# Single-residue replacements in a nanobody against an actinomycete carrier domain-containing protein

The target was a carrier domain-containing protein from Actinomycetes, possibly a single domain of a longer chain. The site combined a helical surface with nearby loop residues, including the C-terminal tail.

Target sequence: MSPAELEEILTRVVHPDDPHRRVLLPDEQLDTPLDDLDVDSLSRAEMVAVLGDTYRIDISDEQAAALDTPRAVLEFVSAHATPGGPWA

Starting nanobody (VHH, 122 residues): QVQLVESGGGLVQAGGSLRLSCAASGRTSGILYMAWFRRAPGKEREFVAAIFWSDGSTYYTDSVKGRFTISRDHAKNTVSLQMNSLRPEDTAVYYCAALYFGGRRGRLGKSWGQGTRVTVSA

Computed backbone of the complex, before any changes:
Amino acid sequence: MSPAELEEILTRVVHPDDPHRRVLLPDEQLDTPLDDLDVDSLSRAEMVAVLGDTYRIDISDEQAAALDTPRAVLEFVSAHATPGGPWA
Amino acid sequence: QVQLVESGGGLVQAGGSLRLSCAASGRTSGILYMAWFRRAPGKEREFVAAIFWSDGSTYYTDSVKGRFTISRDHAKNTVSLQMNSLRPEDTAVYYCAALYFGGRRGRLGKSWGQGTRVTVSA
Repeated sequence: MSPAELEEILTRVVHPDDPHRRVLLPDEQLDTPLDDLDVDSLSRAEMVAVLGDTYRIDISDEQAAALDTPRAVLEFVSAHATPGGPWA
Repeated sequence: QVQLVESGGGLVQAGGSLRLSCAASGRTSGILYMAWFRRAPGKEREFVAAIFWSDGSTYYTDSVKGRFTISRDHAKNTVSLQMNSLRPEDTAVYYCAALYFGGRRGRLGKSWGQGTRVTVSA
């Protein structure tokens, strides 16, 4: 999973009705807590559901609680997704 | 909903090439990925290739790397699969798939085409 893929997912869950607002994840934001990136608890839950659907991962409540930064999300998907990207 | 129509399947000798095409229609603005899957006789459907719709990043299963190329025409909402150096084990029905926002809230929508048959003879 790339930062660009995560940006698109977060943009769609945080701003579902606004095609002009974006969530941006430059390298310096990868360790910023999602709460500080205006990703509230509902948007975070929707992100987890989208990741599970995209990468076909059963994400436990404990695993979801650990996904608190963009880097944590990227590393989690890298570790749990089948090689070859989404739907693999 | 997103509707998908595949084309380009057929019969080809081993070592030959085919190009599959898939046109998306309907609510296409929410497309996140487009992909190709295949189902060989007596087997489960398996992932072949995917393209991330916004930036064109590509993903392939190991058995097709270097032989198959997925590409998109973003303006026409069309994805293609160029299949070179075909082998008998590539024989399958090939399905186009789309993963898109605009389905159930909190979940992505998924659409599948009806499939196009590819037969590779020895």

Numbering is sequential along each chain and follows no antibody scheme. The target's helices presented charged residues (Glu5, Glu8, Arg12, Asp53) alongside Ile9, Val50 and Thr54, while its loops supplied Arg56 and the tail from Gly84 to Ala88, including Trp87.

All structures and binding outcomes described here were computed, and none was measured. Each design made one replacement in the baseline, the best design up to that point, and was compared with it.

## L99M

Replacing CDR3 Leu99 with methionine lowered predicted affinity. The leucine had rested against target Thr54 and Trp87, whereas the variant could not be placed reliably. Methionine is also hydrophobic, but its flexible, unbranched chain may have filled this space less well.

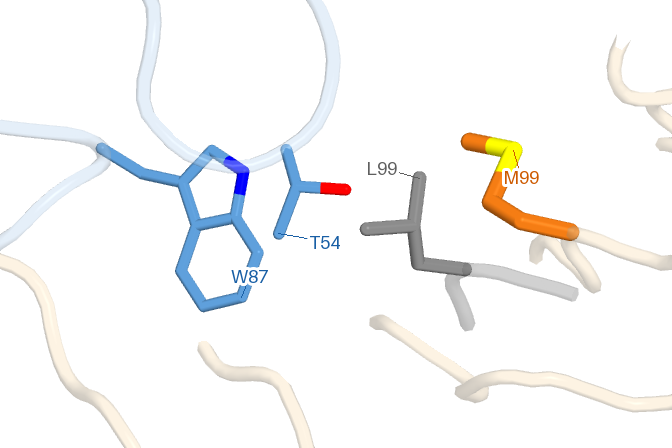
L99M beside target Thr54 and Trp87, with the old side chain in gray, the new one in orange and target residues in blue. Only one of the repeated predictions is pictured each time, with dashes for its possible hydrogen bonds; the text counts only contacts that most of the models share.

## Y59S

Y59S, in CDR2, was predicted to destabilize the complex. Tyr59 had hydrogen-bonded to target Glu5 and lain along Gly84, Gly85 and Pro86. No dependable binding mode emerged with serine, which keeps a hydroxyl but is probably too short to link helix and tail.

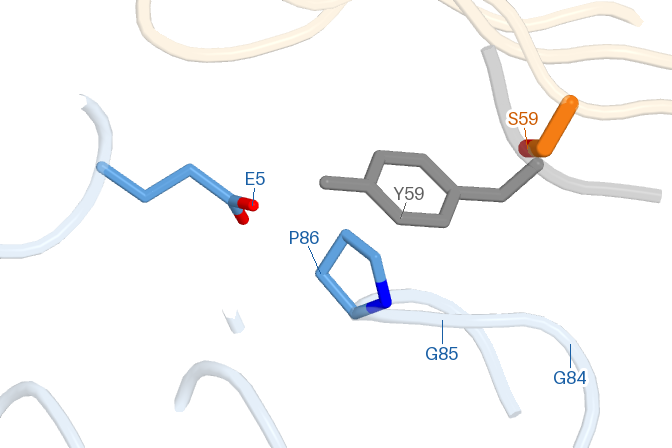
Y59S with target Glu5, Gly84, Gly85 and Pro86.

## L108N

The design carrying L108N in CDR3 was expected to be a much weaker binder. Leu108 had made a nonpolar contact with target Val50. The variant's placement was uncertain, but a polar amide would plausibly be a poor partner for that valine.

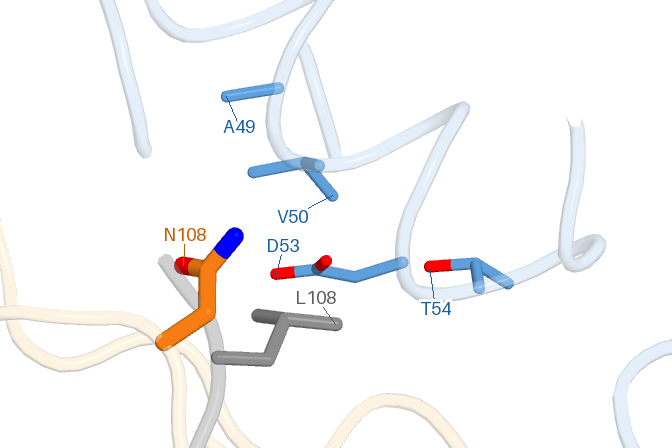
L108N with target Ala49, Val50, Asp53 and Thr54.

## L99I

With L99I, predicted affinity was far lower. No reliable arrangement succeeded leucine's contacts with target Thr54 and Trp87. Isoleucine has the same volume but branches nearer the backbone, suggesting that shape mattered here beyond hydrophobicity.

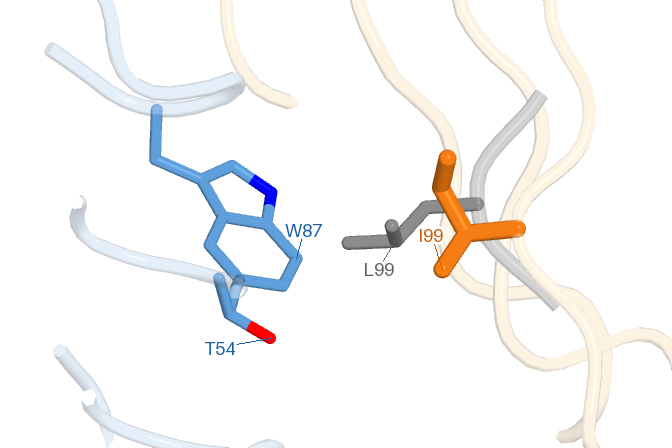
L99I with target Thr54 and Trp87.

## L99Y

The modelled interface deteriorated with L99Y, and the new contacts could not be assigned. A tyrosine ring may have been too bulky for the space beside target Thr54 and Trp87. Leucine thus outperformed flexible, β-branched and aromatic alternatives, consistent with a close steric fit.

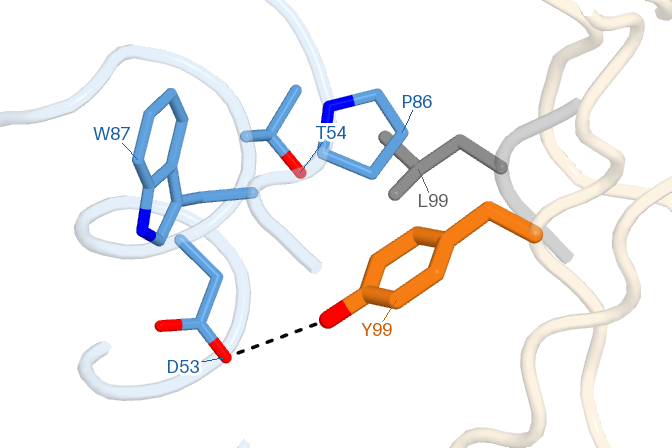
L99Y with target Asp53, Thr54, Pro86 and Trp87.

## Y59R

Predicted affinity was lower for Y59R. Arginine could in principle pair with target Glu5, the tyrosine's hydrogen-bond partner, but no trustworthy complex supported this. Its charge apparently did not make up for losing a flat ring against the target's tail.

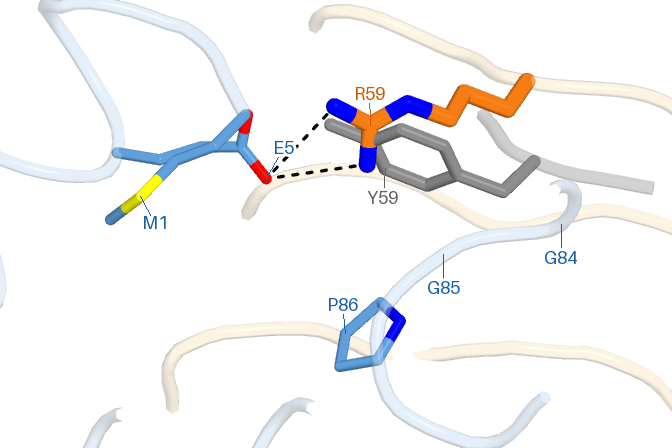
Y59R with target Met1, Glu5, Gly84, Gly85 and Pro86.

## Y59V

Y59V was predicted to destabilize the complex severely, and left the binding geometry unresolved. A valine side chain can neither hydrogen-bond to target Glu5 nor cover much of Gly84 to Pro86. All three replacements suggested that this position benefited from having ring and hydroxyl together. The starting nanobody remained the baseline.

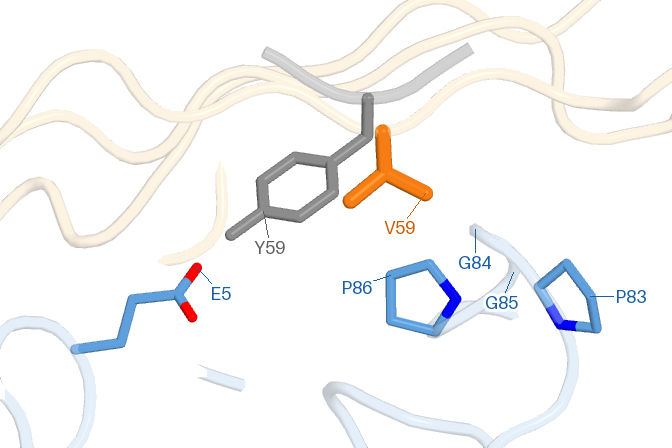
Y59V with target Glu5, Pro83, Gly84, Gly85 and Pro86.

## G30D

G30D, in CDR1, raised predicted affinity. Gly30 had only grazed target Arg12, whereas aspartate formed a salt bridge with it. Binder Ser29 already engaged that arginine through a backbone hydrogen bond, so the loop was probably well placed to present a complementary charge. The replacement was carried forward.

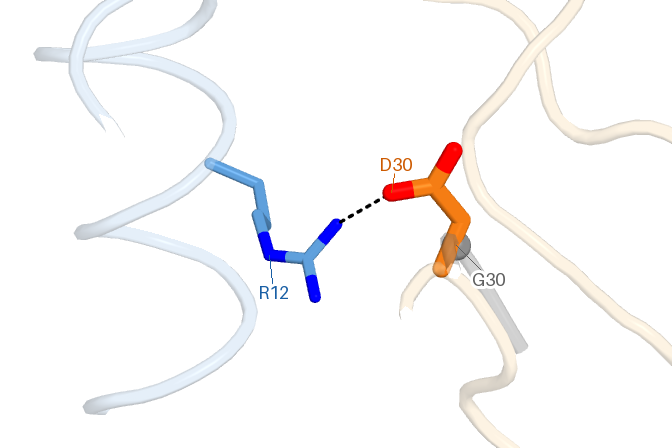
G30D with target Arg12.

## A97M

On the new baseline, A97M in CDR3 made the modelled interface deteriorate sharply. Ala97 had contacted target Trp87, as had binder Ala35, Phe37, Phe47 and Leu99. The variant gave no credible docked structure. Alanine's small size likely left room for the indole ring, which methionine would crowd.

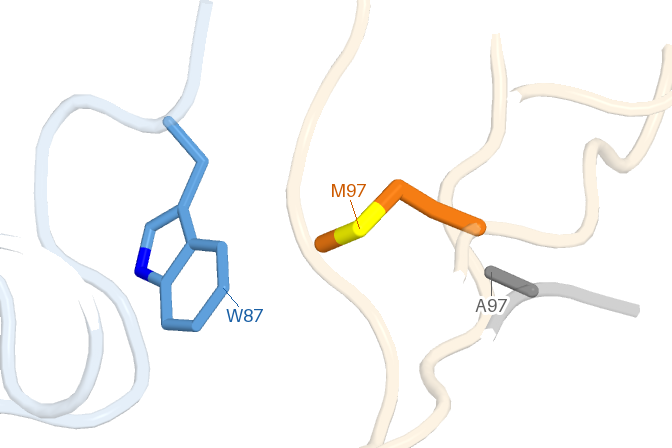
A97M with target Trp87.

## F101Q

F101Q, also in CDR3, gave much lower predicted affinity. In the baseline, Phe101 lay against target Ile9, Arg12 and Val50. Glutamine's contacts could not be established, but its smaller, polar side chain presumably could not replace the ring on this partly nonpolar patch.

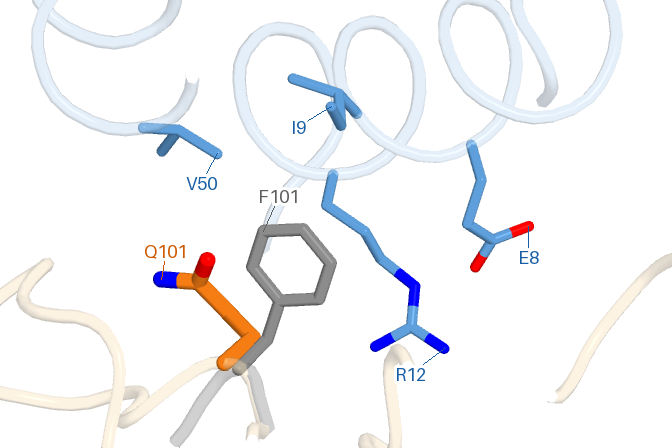
F101Q laid onto the earlier design's pose, with target Glu8, Ile9, Arg12 and Val50.

## L32F

L32F, in CDR1, was predicted to stabilize the complex. Leu32 had contacted target Ile9 in the baseline, while phenylalanine reached Glu8, Ile9 and Thr54. The larger ring appeared to span the two helical segments more fully.

Elsewhere, binder Phe101 gained contact with target Glu8 and binder Arg107 with target Ala49 and Asp53, while binder Leu99 lost contact with target Thr54. These adjustments may also have contributed. L32F joined G30D in the baseline.

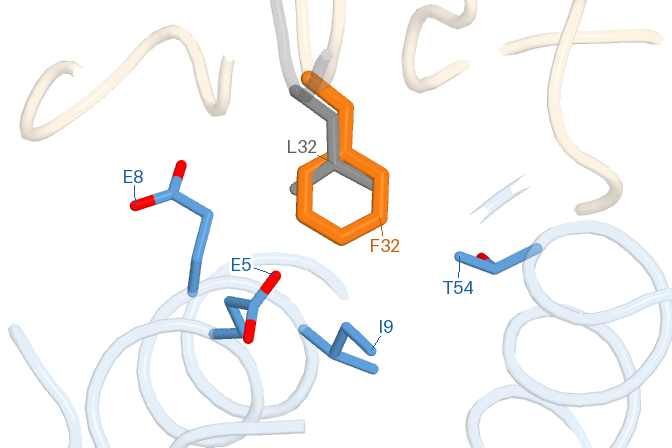
L32F with target Glu5, Glu8, Ile9 and Thr54.

## K110E

The design with K110E in CDR3 was expected to be a stronger binder. Lys110 had held a positive charge close to target Arg56. Glutamate instead formed a salt bridge with that arginine and also leaned against target Trp87. Turning repulsion into attraction probably outweighed the accompanying loss of contact between binder Arg107 and target Ala49. K110E was retained alongside G30D and L32F.

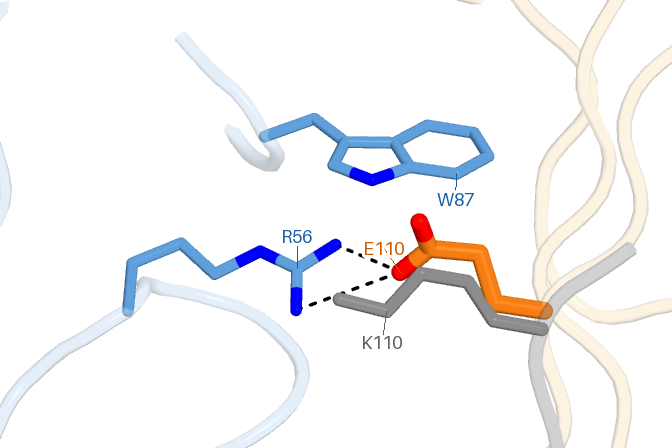
K110E with target Arg56 and Trp87.

## F32K

Predicted affinity fell steeply with F32K. Phe32 had bridged target Glu8, Ile9 and Thr54, and the lysine variant had no well-defined bound position. Despite the nearby glutamate, this spot seemed to call for nonpolar bulk, perhaps because a charge would be partly buried there.

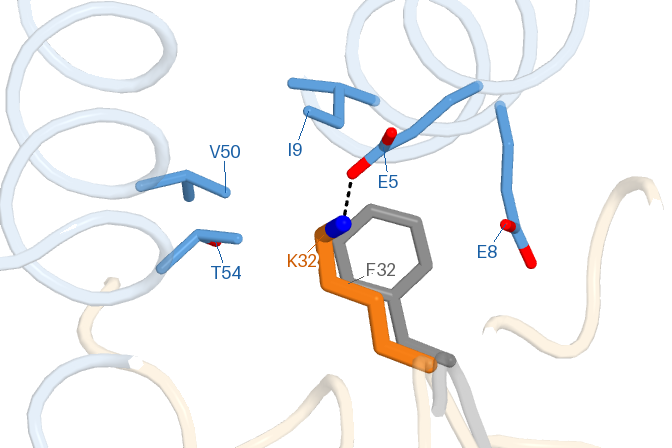
F32K with target Glu5, Glu8, Ile9, Val50 and Thr54.

## R105P

R105P, in CDR3, left predicted affinity essentially unchanged. Arg105 had only brushed target Glu46, and proline made no persistent contact, as might be expected of a peripheral position. Binder Arg104 gained a salt bridge with target Asp53, and the contacts did not explain why this brought no net benefit. The replacement was not kept.

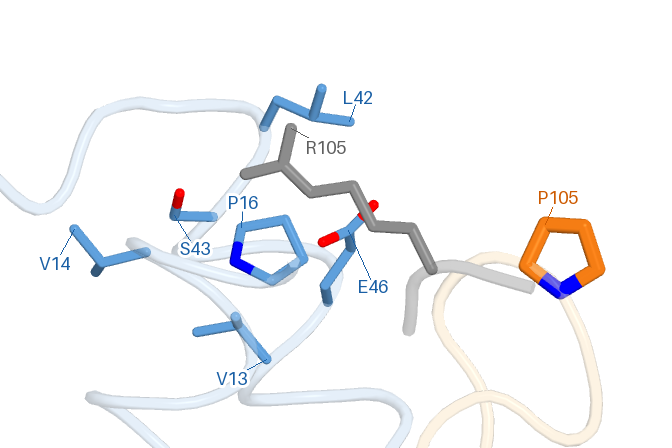
R105P with target Val13, Val14, Pro16, Leu42, Ser43 and Glu46.

## F101V

F101V was expected to yield a far weaker binder. By this stage Phe101 covered target Glu8, Ile9 and Arg12. The valine complex was too uncertain to interpret, but so short a side chain was unlikely to span the same stretch of helix.

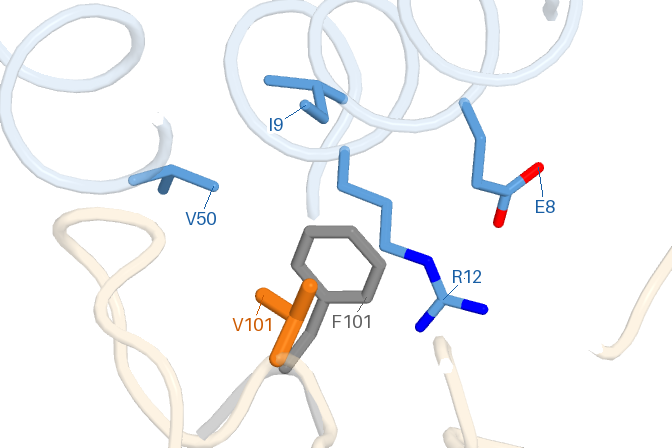
F101V with target Glu8, Ile9, Arg12 and Val50.

## F101I

The modelled interface deteriorated greatly with F101I. Isoleucine still touched target Ile9 and Arg12 but no longer reached Glu8. The losses extended further: binder Phe32 parted from target Thr54, binder Phe47 parted from target Ala88, and binder Leu108 lost its backbone hydrogen bond to target Asp53. Together with F101Q and F101V, this suggested that the aromatic ring helped seat the whole nanobody, and that hydrophobicity alone was insufficient.

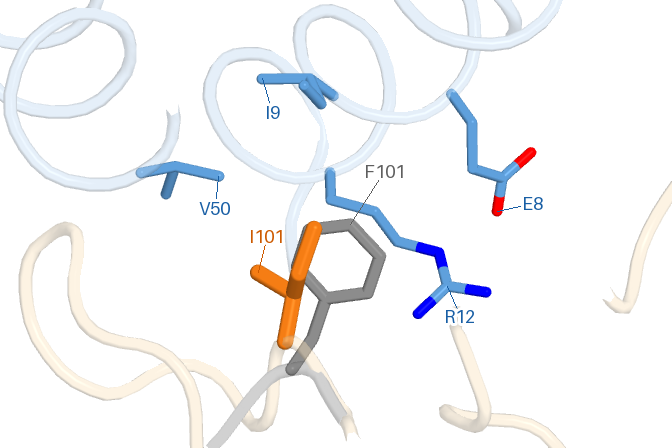
F101I with target Glu8, Ile9, Arg12 and Val50.

## G30D, L32F and K110E combined

The best design overall carried G30D, L32F and K110E. Its predicted affinity was far higher than that of the starting nanobody, and its interface was modelled with confidence.

Final sequence: QVQLVESGGGLVQAGGSLRLSCAASGRTSDIFYMAWFRRAPGKEREFVAAIFWSDGSTYYTDSVKGRFTISRDHAKNTVSLQMNSLRPEDTAVYYCAALYFGGRRGRLGESWGQGTRVTVSA

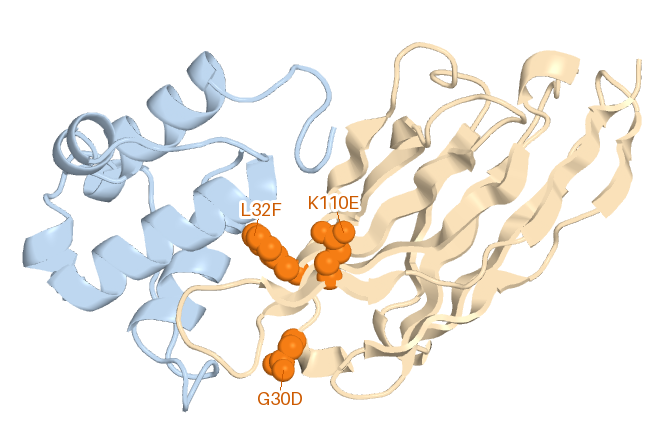
The whole final complex, with the target in pale blue, the binder in pale orange and the side chains changed by G30D, L32F and K110E as orange spheres.

On the target's helices, the predictions favored broad nonpolar side chains: phenylalanine at binder positions 32 and 101 over target Glu8 and Ile9, and leucine at 108 against target Val50. They also favored acidic residues facing the target's arginines, with binder Asp30 opposite Arg12 and binder Glu110 opposite Arg56.

At the target's tail, they favored tyrosine at binder position 59, linking target Glu5 to the Gly84 to Pro86 segment, and a pocket for target Trp87 with a small residue at 97 and leucine at 99. Binder Ser29, Tyr33, Ala35, Phe37, Phe47, Phe52 and Arg107 also contributed contacts, but were never varied.

The predictions argued against a polar or charged side chain like those tried at binder positions 32, 101 and 108, a positive charge at 110, added bulk at 97, reshaping the leucine at 99, and giving up the aromatic ring at 59 or 101, even for another hydrophobic residue.